Engineer: How does an antibody grip a helical surface where small nonpolar patches lie among long, charged side chains? That is the problem at this site on a chorismate mutase domain-containing protein from Loigolactobacillus.

The target sequence is: MLEAQRQEINQIDTQLTALFERRLAIAKEIASQKYQQQLPLTDVTREHQVIKQQCAQLKDPQLAPYLTDWYRSTMLLTKQYQAHVIQKLQHHSSIK

The starting antibody Fv is: VH: QVQLVQSGAEVKKPGASVKVSCKAFGYFFIFYGIHWVRQAPGQGLEWVGWINPESGETNYAQKFQGRVTMTRDTSISTAYMELSRLRSDDTAVYYCARDLLGIGKPSAAEYWGQGTMVTVSS VL: DIQMTQSPSSVSASVGDRVTIACRASQSIGGNLNWYQQRPGKAPQLLIYAAALLHSGVPSRFSGSGSGTDFTLTINSLQPEDFATYYCQQSYSGRLTFGGGTKLEIK

Folding the sequences together gives this model.
Amino acid sequence: MLEAQRQEINQIDTQLTALFERRLAIAKEIASQKYQQQLPLTDVTREHQVIKQQCAQLKDPQLAPYLTDWYRSTMLLTKQYQAHVIQKLQHHSSIK
Amino acid sequence: QVQLVQSGAEVKKPGASVKVSCKAFGYFFIFYGIHWVRQAPGQGLEWVGWINPESGETNYAQKFQGRVTMTRDTSISTAYMELSRLRSDDTAVYYCARDLLGIGKPSAAEYWGQGTMVTVSS
Amino acid sequence: DIQMTQSPSSVSASVGDRVTIACRASQSIGGNLNWYQQRPGKAPQLLIYAAALLHSGVPSRFSGSGSGTDFTLTINSLQPEDFATYYCQQSYSGRLTFGGGTKLEIK
């Protein structure tokens, strides 16, 4: 009864996982550049603009609160990962 | 501007060894694995192996087990591939390439070096 | 090691045509399939990863599909610069393998 829907969700989740990995690989590059330039990780104005832009692309505007929460959570996890990357760069620089 | 610059062309006799270098620019070397891929003249691509530059851990194609050694020197952001007991069918262009995602498991070759021609002839 | 079989080995097509290239794995690899383009005399370039995701800067006329054992690369509205050899590659195992390649020739 739900088998076709579950198959499609599984296919979607496979793509989401690949995009998540690529998104974090790019976030690592951003963190590395910010570390070298001694720039802060957080840019609240940019984060608000990204959420606004992505919500504007929705074909169903009733999804905006869910997409907003999704991006806020994603950005928080991304910054946590970036902080880990910066810690690793600081340790590697000390060894060098 | 990620860039991989490889050592120059090599001519070797059968039974010798060759060591190709791959110097990385524009990123933190230890964050991304390095693939080695070869292409014999007029032939397709053949994956040789991969190295994790942080740990030095390697994965080699089964065909090359026992003949290939991949190493790196993190102090100069350089990866190496050494192929021993060369034979004429090892004549190929050898490419290094940076992994797309990271150092944990090989995924895809995103940025490629210019290639190094290795010719094995008597 | 996982064997990758591409077909056809070569194809002739005209500018504006739609071209489809097939790749089959000897066992299921899920969505762990990459596509590369190699123009004559050049190093290969990544086109598609994870079966269907376009790498940065790749034109939208390229698309990938498939999962499991059967995969396709499609080029819509073929352009003169698409004249190249295309390779698939599985990334499921720790020992990656390429397909034999497909040479795309423009009539």

Analyst: It has to cover nonpolar surface while leaving each charge with a partner or with access to water. Every structure and outcome here is a computed view of the interface, and none is a laboratory measurement. H: and L: mark the binder's heavy and light chains, target residues have no prefix, and numbering runs sequentially along each chain.

At the start, CDR-H1 lies against the helix bearing K28 and S32 and reaches across to V85, L89 and H92. CDR-H3 and the light chain gather around R22. Salt bridges join H:E54 to K88, H:R98 to E29 and H:E110 to R22. This design is our first template, the best so far, on which each change is made and against which it is judged.

Engineer: Does H:E54D leave binding intact?

Analyst: Yes, predicted binding is essentially untouched. This CDR-H2 glutamate pairs with K88, and aspartate, one methylene shorter, still makes the salt bridge. The flexible lysine can probably meet either acid. The template keeps H:E54.

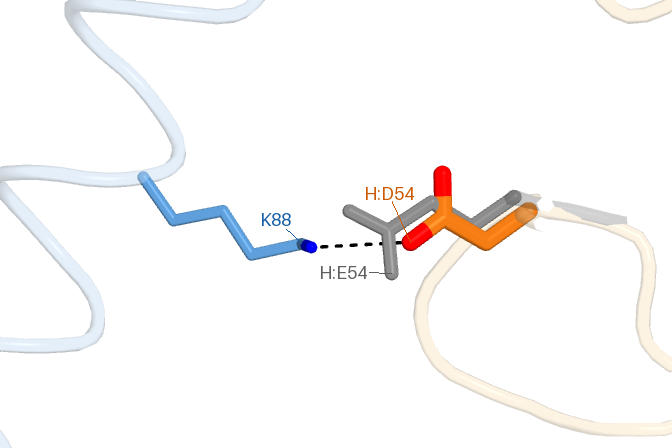
H:E54D is shown beside target K88, with the old side chain in gray, the new one in orange and the target residue in blue. The close-ups each come from a single predicted structure, whose polar contacts are dashed; some don't hold up in repeat predictions, and the text doesn't count them.

Engineer: Does H:L100Y reduce the binder's affinity for the target?

Analyst: No, it raises the predicted affinity. In CDR-H3, leucine and tyrosine both rest against R22 and hydrogen-bond to it through the backbone. The difference appears next door, where the backbone of H:L101 gains a hydrogen bond to K28. The ring may settle the loop into a better position against the helix. H:Y100 joins the template.

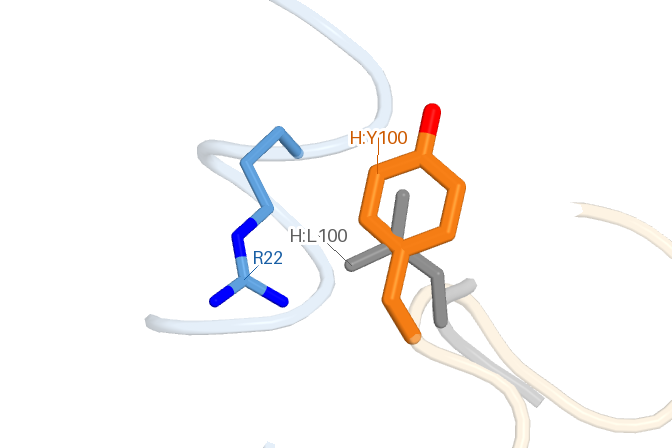
H:L100Y is shown with target R22.

Engineer: Does L:L53Q hurt binding?

Analyst: No, modelled binding is essentially unchanged. The CDR-L2 leucine covers A18 and L19, whereas glutamine keeps only the L19 contact. That suggests covering A18 is worth little. L:L53 stays.

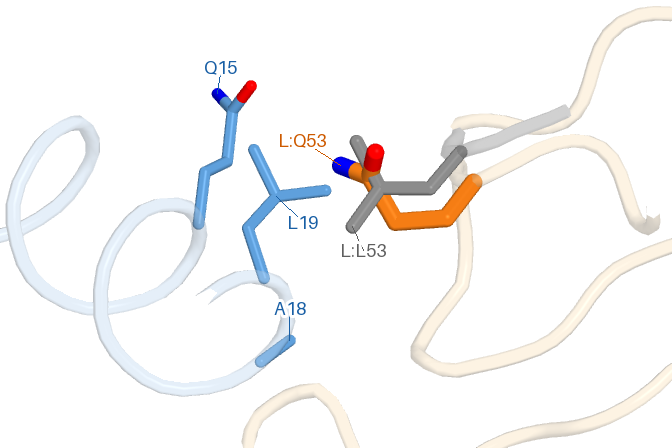
L:L53Q is shown with target Q15, A18 and L19.

Engineer: Does the H:Y32W variant retain less affinity than the template?

Analyst: No, it is predicted to hold more. The CDR-H1 tyrosine lies against K28 and E29 and hydrogen-bonds to E29 and the backbone of A25. Tryptophan gives up those bonds and spreads over A25, K28 and E29, while H:Y100 gains a further hydrogen bond to R22. Alanine leaves room on a helix surface, and a broad indole plausibly fills it well enough to outweigh the lost bonds. H:W32 is carried forward.

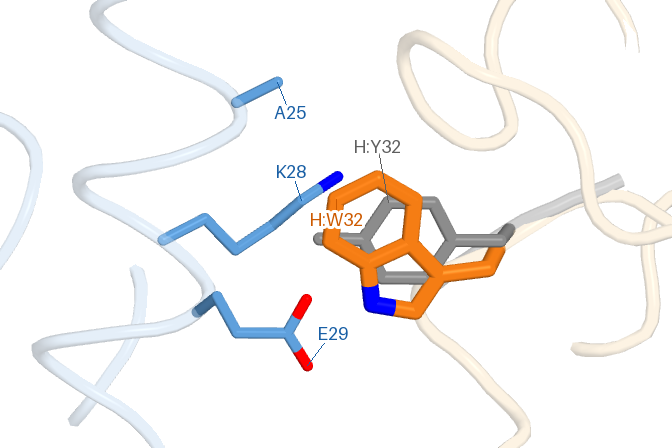
H:Y32W is shown with target A25, K28 and E29.

Engineer: Does L:H55F compromise recognition of the target?

Analyst: No, recognition is predicted to be unaffected. This CDR-L2 histidine only grazes R22. Phenylalanine makes fuller contact, but H:Y100 loses its new hydrogen bond to the same arginine, so gain and loss may cancel. The template keeps L:H55.

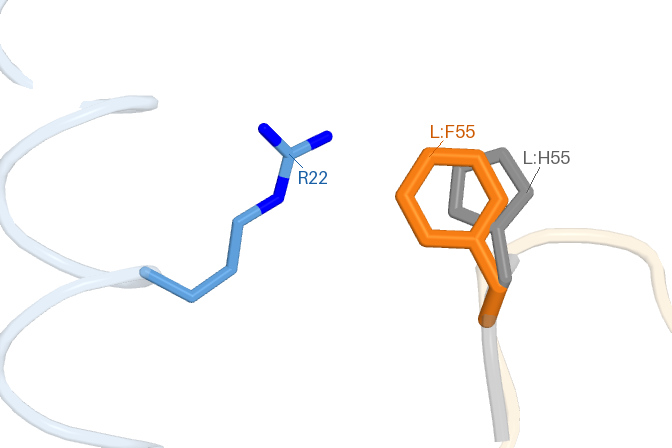
L:H55F is shown with target R22.

Engineer: True or false: L:L53N makes this a weaker binder.

Analyst: False; its computed binding barely shifts. Asparagine stays against L19, lets go of A18 and hydrogen-bonds to Q15, while the extra bond from H:Y100 to R22 again disappears. Like glutamine, this neutral amide seems acceptable here without offering an advantage. L:L53 remains.

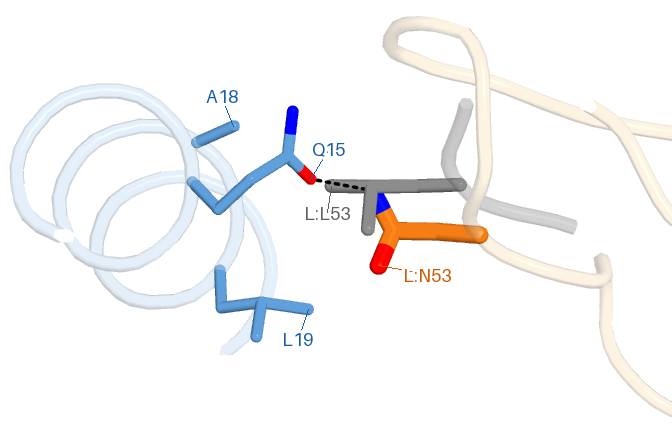
L:L53N is shown with target Q15, A18 and L19.

Engineer: Does H:G26D leave binding intact?

Analyst: Yes, it is predicted to stay much the same. This CDR-H1 glycine just brushes Q33, and aspartate finds no lasting contact with the target. The added charge probably stays in water, where it neither earns nor costs much. The template keeps H:G26.

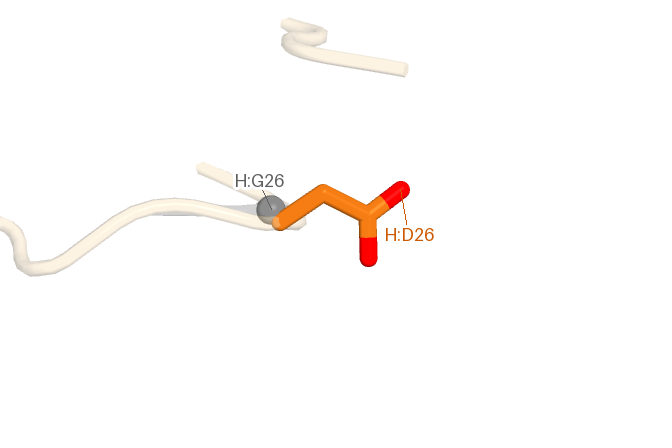
H:G26D is shown with no target residue close enough to be drawn.

Engineer: Does H:L101H reduce affinity for the target?

Analyst: Yes, it reduces the predicted affinity. The CDR-H3 leucine lies across E21 and R22, with its backbone bonded to K28. Histidine keeps contact with E21 and adds a hydrogen bond to it, but loses both R22 and the K28 bond. Charged side chains have nonpolar stems, and leucine may fit those stems in a way that also positions the loop. H:L101 stays.

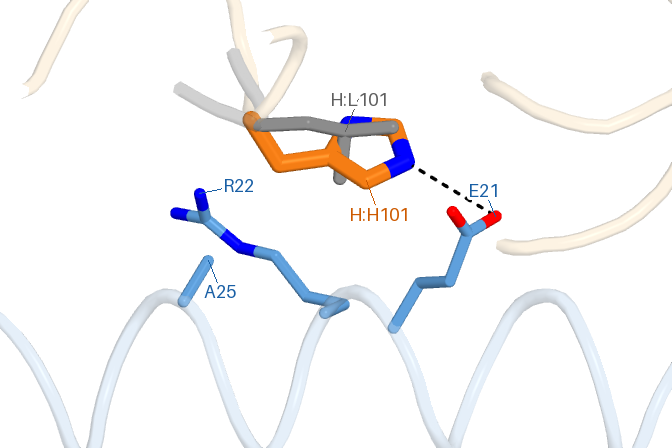
H:L101H is shown with target E21, R22 and A25.

Engineer: Does H:I103V hurt binding?

Analyst: No, expected binding is essentially unchanged. The isoleucine, further along CDR-H3, only skims K88, and the smaller valine has no steady hold on the target. There seems to be little to lose by removing one carbon here. The template keeps H:I103.

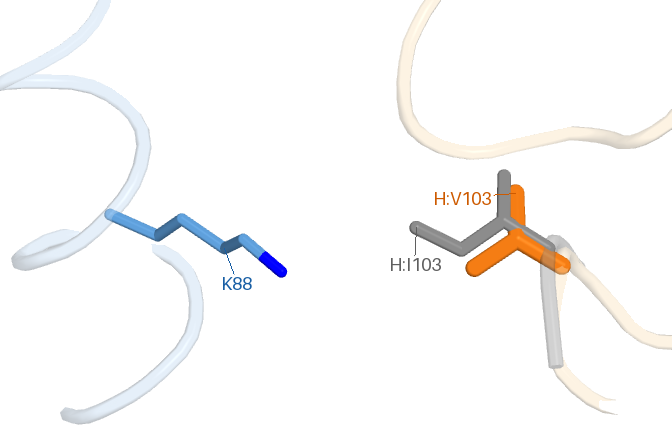
H:I103V is shown with target K88.

Engineer: Does the L:L53R variant retain less affinity than the template?

Analyst: Yes, it is predicted to retain less. Arginine loses A18, keeps L19 and hydrogen-bonds to Q15. Asparagine does the same without penalty, so the contacts don't explain this trial. Arginine's bulk, or its positive charge in the neighbourhood of R22, may be responsible. L:L53 stays.

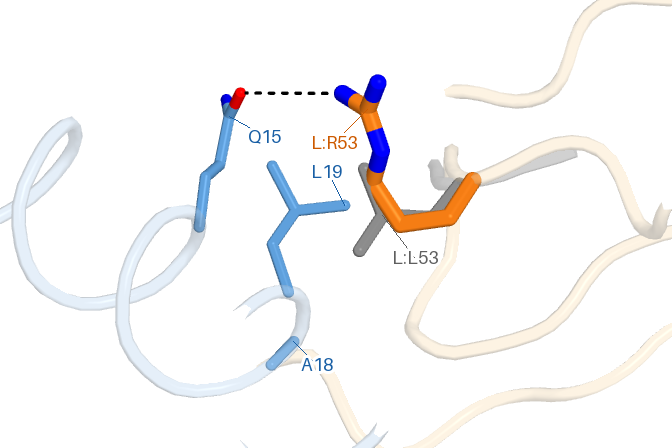
L:L53R is shown with target Q15, A18 and L19.

Engineer: Does H:L101S compromise recognition?

Analyst: Yes, modelled recognition is compromised. Serine makes only a glancing contact with A25, and the contacts with E21 and R22 vanish along with the backbone bond to K28. Histidine and serine differ greatly in size, yet both are more polar than leucine and both lose that bond. I infer that a nonpolar side chain helps hold this backbone in place. The template keeps H:L101.

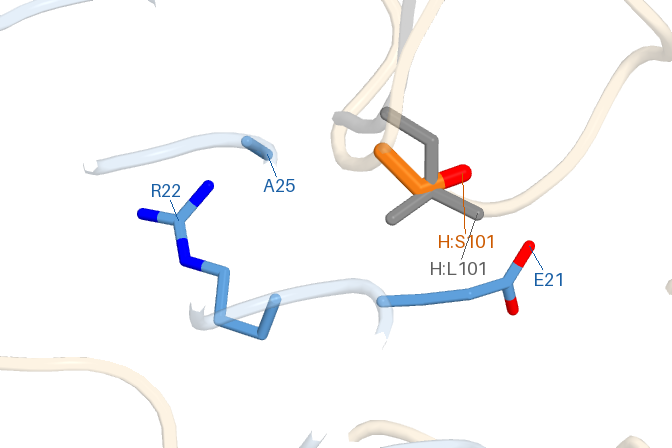
H:L101S is shown with target E21, R22 and A25.

Engineer: True or false: H:F31L makes this a weaker binder.

Analyst: False, it is predicted to become a stronger one. The CDR-H1 phenylalanine sits between helices, against K28, V85, K88 and L89. Leucine drops K88 but keeps the rest, including the backbone hydrogen bond to K28. Around it, H:F28 now reaches Y35, H:I30 reaches L89, and H:E54 nestles against its partner K88. A smaller, branched side chain may let these neighbours seat more closely. H:L31 enters the template.

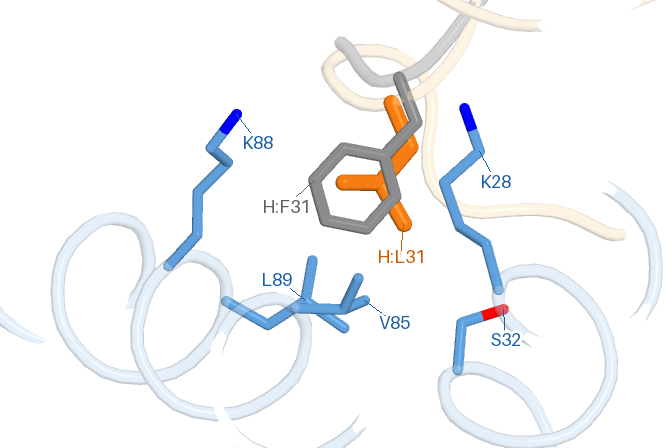
H:F31L is shown with target K28, S32, V85, K88 and L89.

Engineer: Does H:L31Y leave binding intact?

Analyst: No, it impairs predicted binding. Tyrosine keeps leucine's contacts, regains K88 and adds a hydrogen bond to the backbone of V85, but H:I30 loses L89. Both aromatic residues tried here touch more of the target than leucine and fare worse, which suggests that a ring interferes with the fit of the surrounding loop. H:L31 stays.

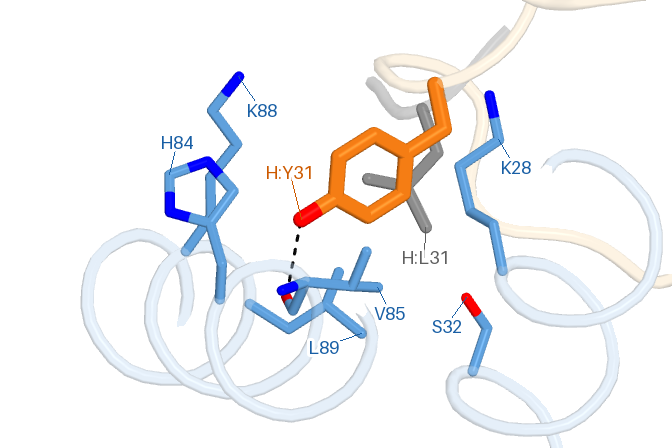
H:L31Y is shown with target K28, S32, H84, V85, K88 and L89.

Engineer: Does H:F28G reduce affinity for the target?

Analyst: Yes, computed affinity falls. This CDR-H1 ring spans S32, Y35, Q36 and L89, whereas glycine scarcely reaches S32. Over in CDR-H3, H:L101 also slips away from R22. Removing the ring probably uncovers a useful patch, and glycine may loosen the loop as well. The template keeps H:F28.

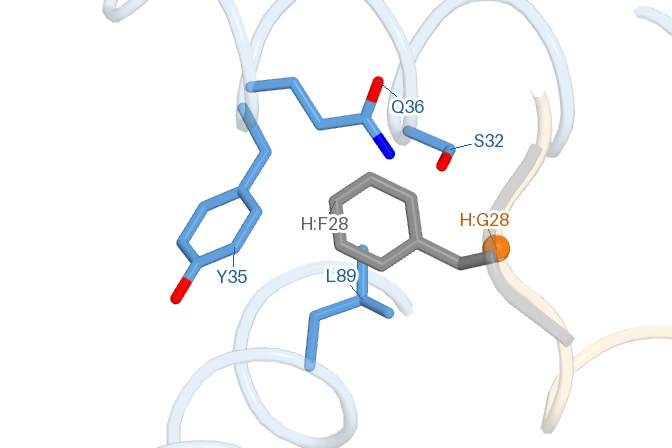
H:F28G is shown with target S32, Y35, Q36 and L89.

Engineer: Does H:F28R hurt binding?

Analyst: Yes, it is predicted to hurt. Arginine is long enough to lie against S32 and L89, but it misses Y35 and Q36, and H:L101 again loses R22. Taken with glycine, this suggests that the patch needs a broad nonpolar face, which length alone cannot supply. H:F28 stays.

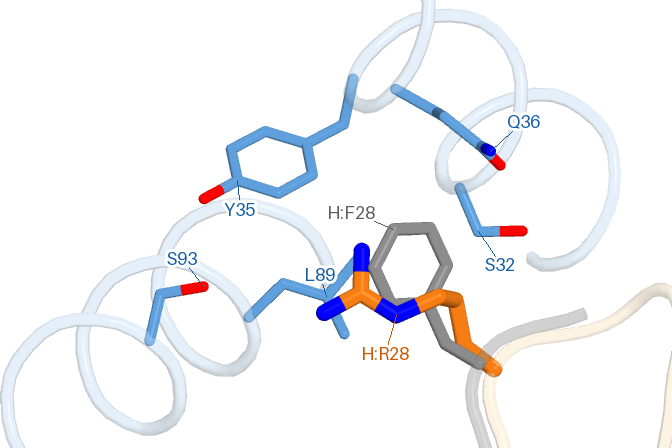
H:F28R is shown with target S32, Y35, Q36, L89 and S93.

Engineer: Does the L:H55E variant retain less affinity than the template?

Analyst: No, it is expected to retain about the same. Glutamate turns histidine's faint contact with R22 into a salt bridge, while H:L101 loses its contact with that arginine. R22 already pairs with H:E110, so another acid may add too little to repay the cost of shedding water and disturbing a neighbour. The template keeps L:H55.

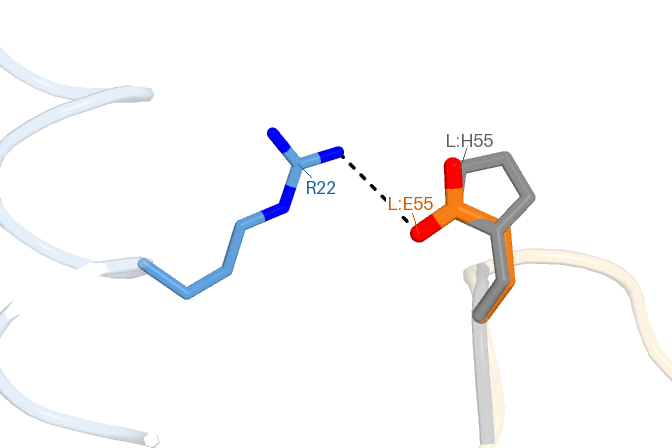
L:H55E is shown with target R22.

Engineer: Which design comes out best overall?

Analyst: The one carrying H:L100Y+H:Y32W+H:F31L. It is predicted to be far better than the start, and its interface is modelled with confidence.

Its sequence is: VH: QVQLVQSGAEVKKPGASVKVSCKAFGYFFILWGIHWVRQAPGQGLEWVGWINPESGETNYAQKFQGRVTMTRDTSISTAYMELSRLRSDDTAVYYCARDYLGIGKPSAAEYWGQGTMVTVSS VL: DIQMTQSPSSVSASVGDRVTIACRASQSIGGNLNWYQQRPGKAPQLLIYAAALLHSGVPSRFSGSGSGTDFTLTINSLQPEDFATYYCQQSYSGRLTFGGGTKLEIK

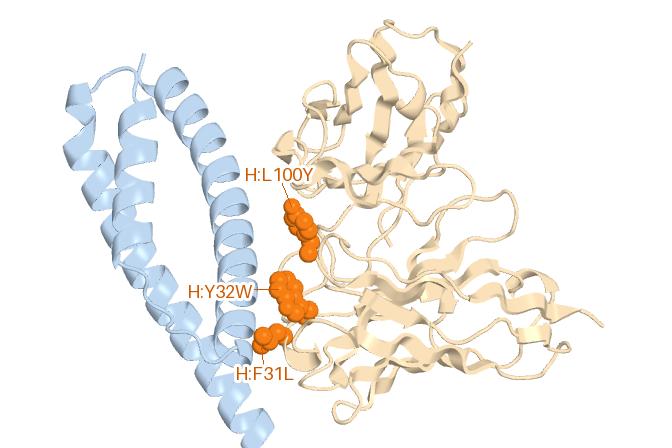
The whole final complex is shown with the target in pale blue, the binder in pale orange and the side chains that differ from the start as orange spheres.

Engineer: So what does this target want from a binder?

Analyst: The predictions favor well-fitted nonpolar and aromatic side chains in CDR-H1 and CDR-H3. That means an aromatic face at H:28 over S32, Y35, Q36 and L89, a compact leucine at H:31 between the helices, and a broad tryptophan at H:32 over A25, K28 and E29. They favor tyrosine at H:100 against R22, and leucine at H:101 across E21 and R22 with its backbone bonded to K28.

The best model also keeps the salt bridges to K88, E29 and R22. Either acid serves at H:54, while H:R98 and H:E110 are never varied, so their worth is untested. The changes tried at H:26, H:103 and L:55 make little difference, and L:53 accepts leucine or a neutral amide.

The predictions argue against glycine or arginine at H:28, phenylalanine or tyrosine at H:31, histidine or serine at H:101, and arginine at L:53. An added hydrogen bond or salt bridge is no reliable gain on this surface, and what the predictions favor is a side chain that fits its own patch while letting its neighbours fit theirs.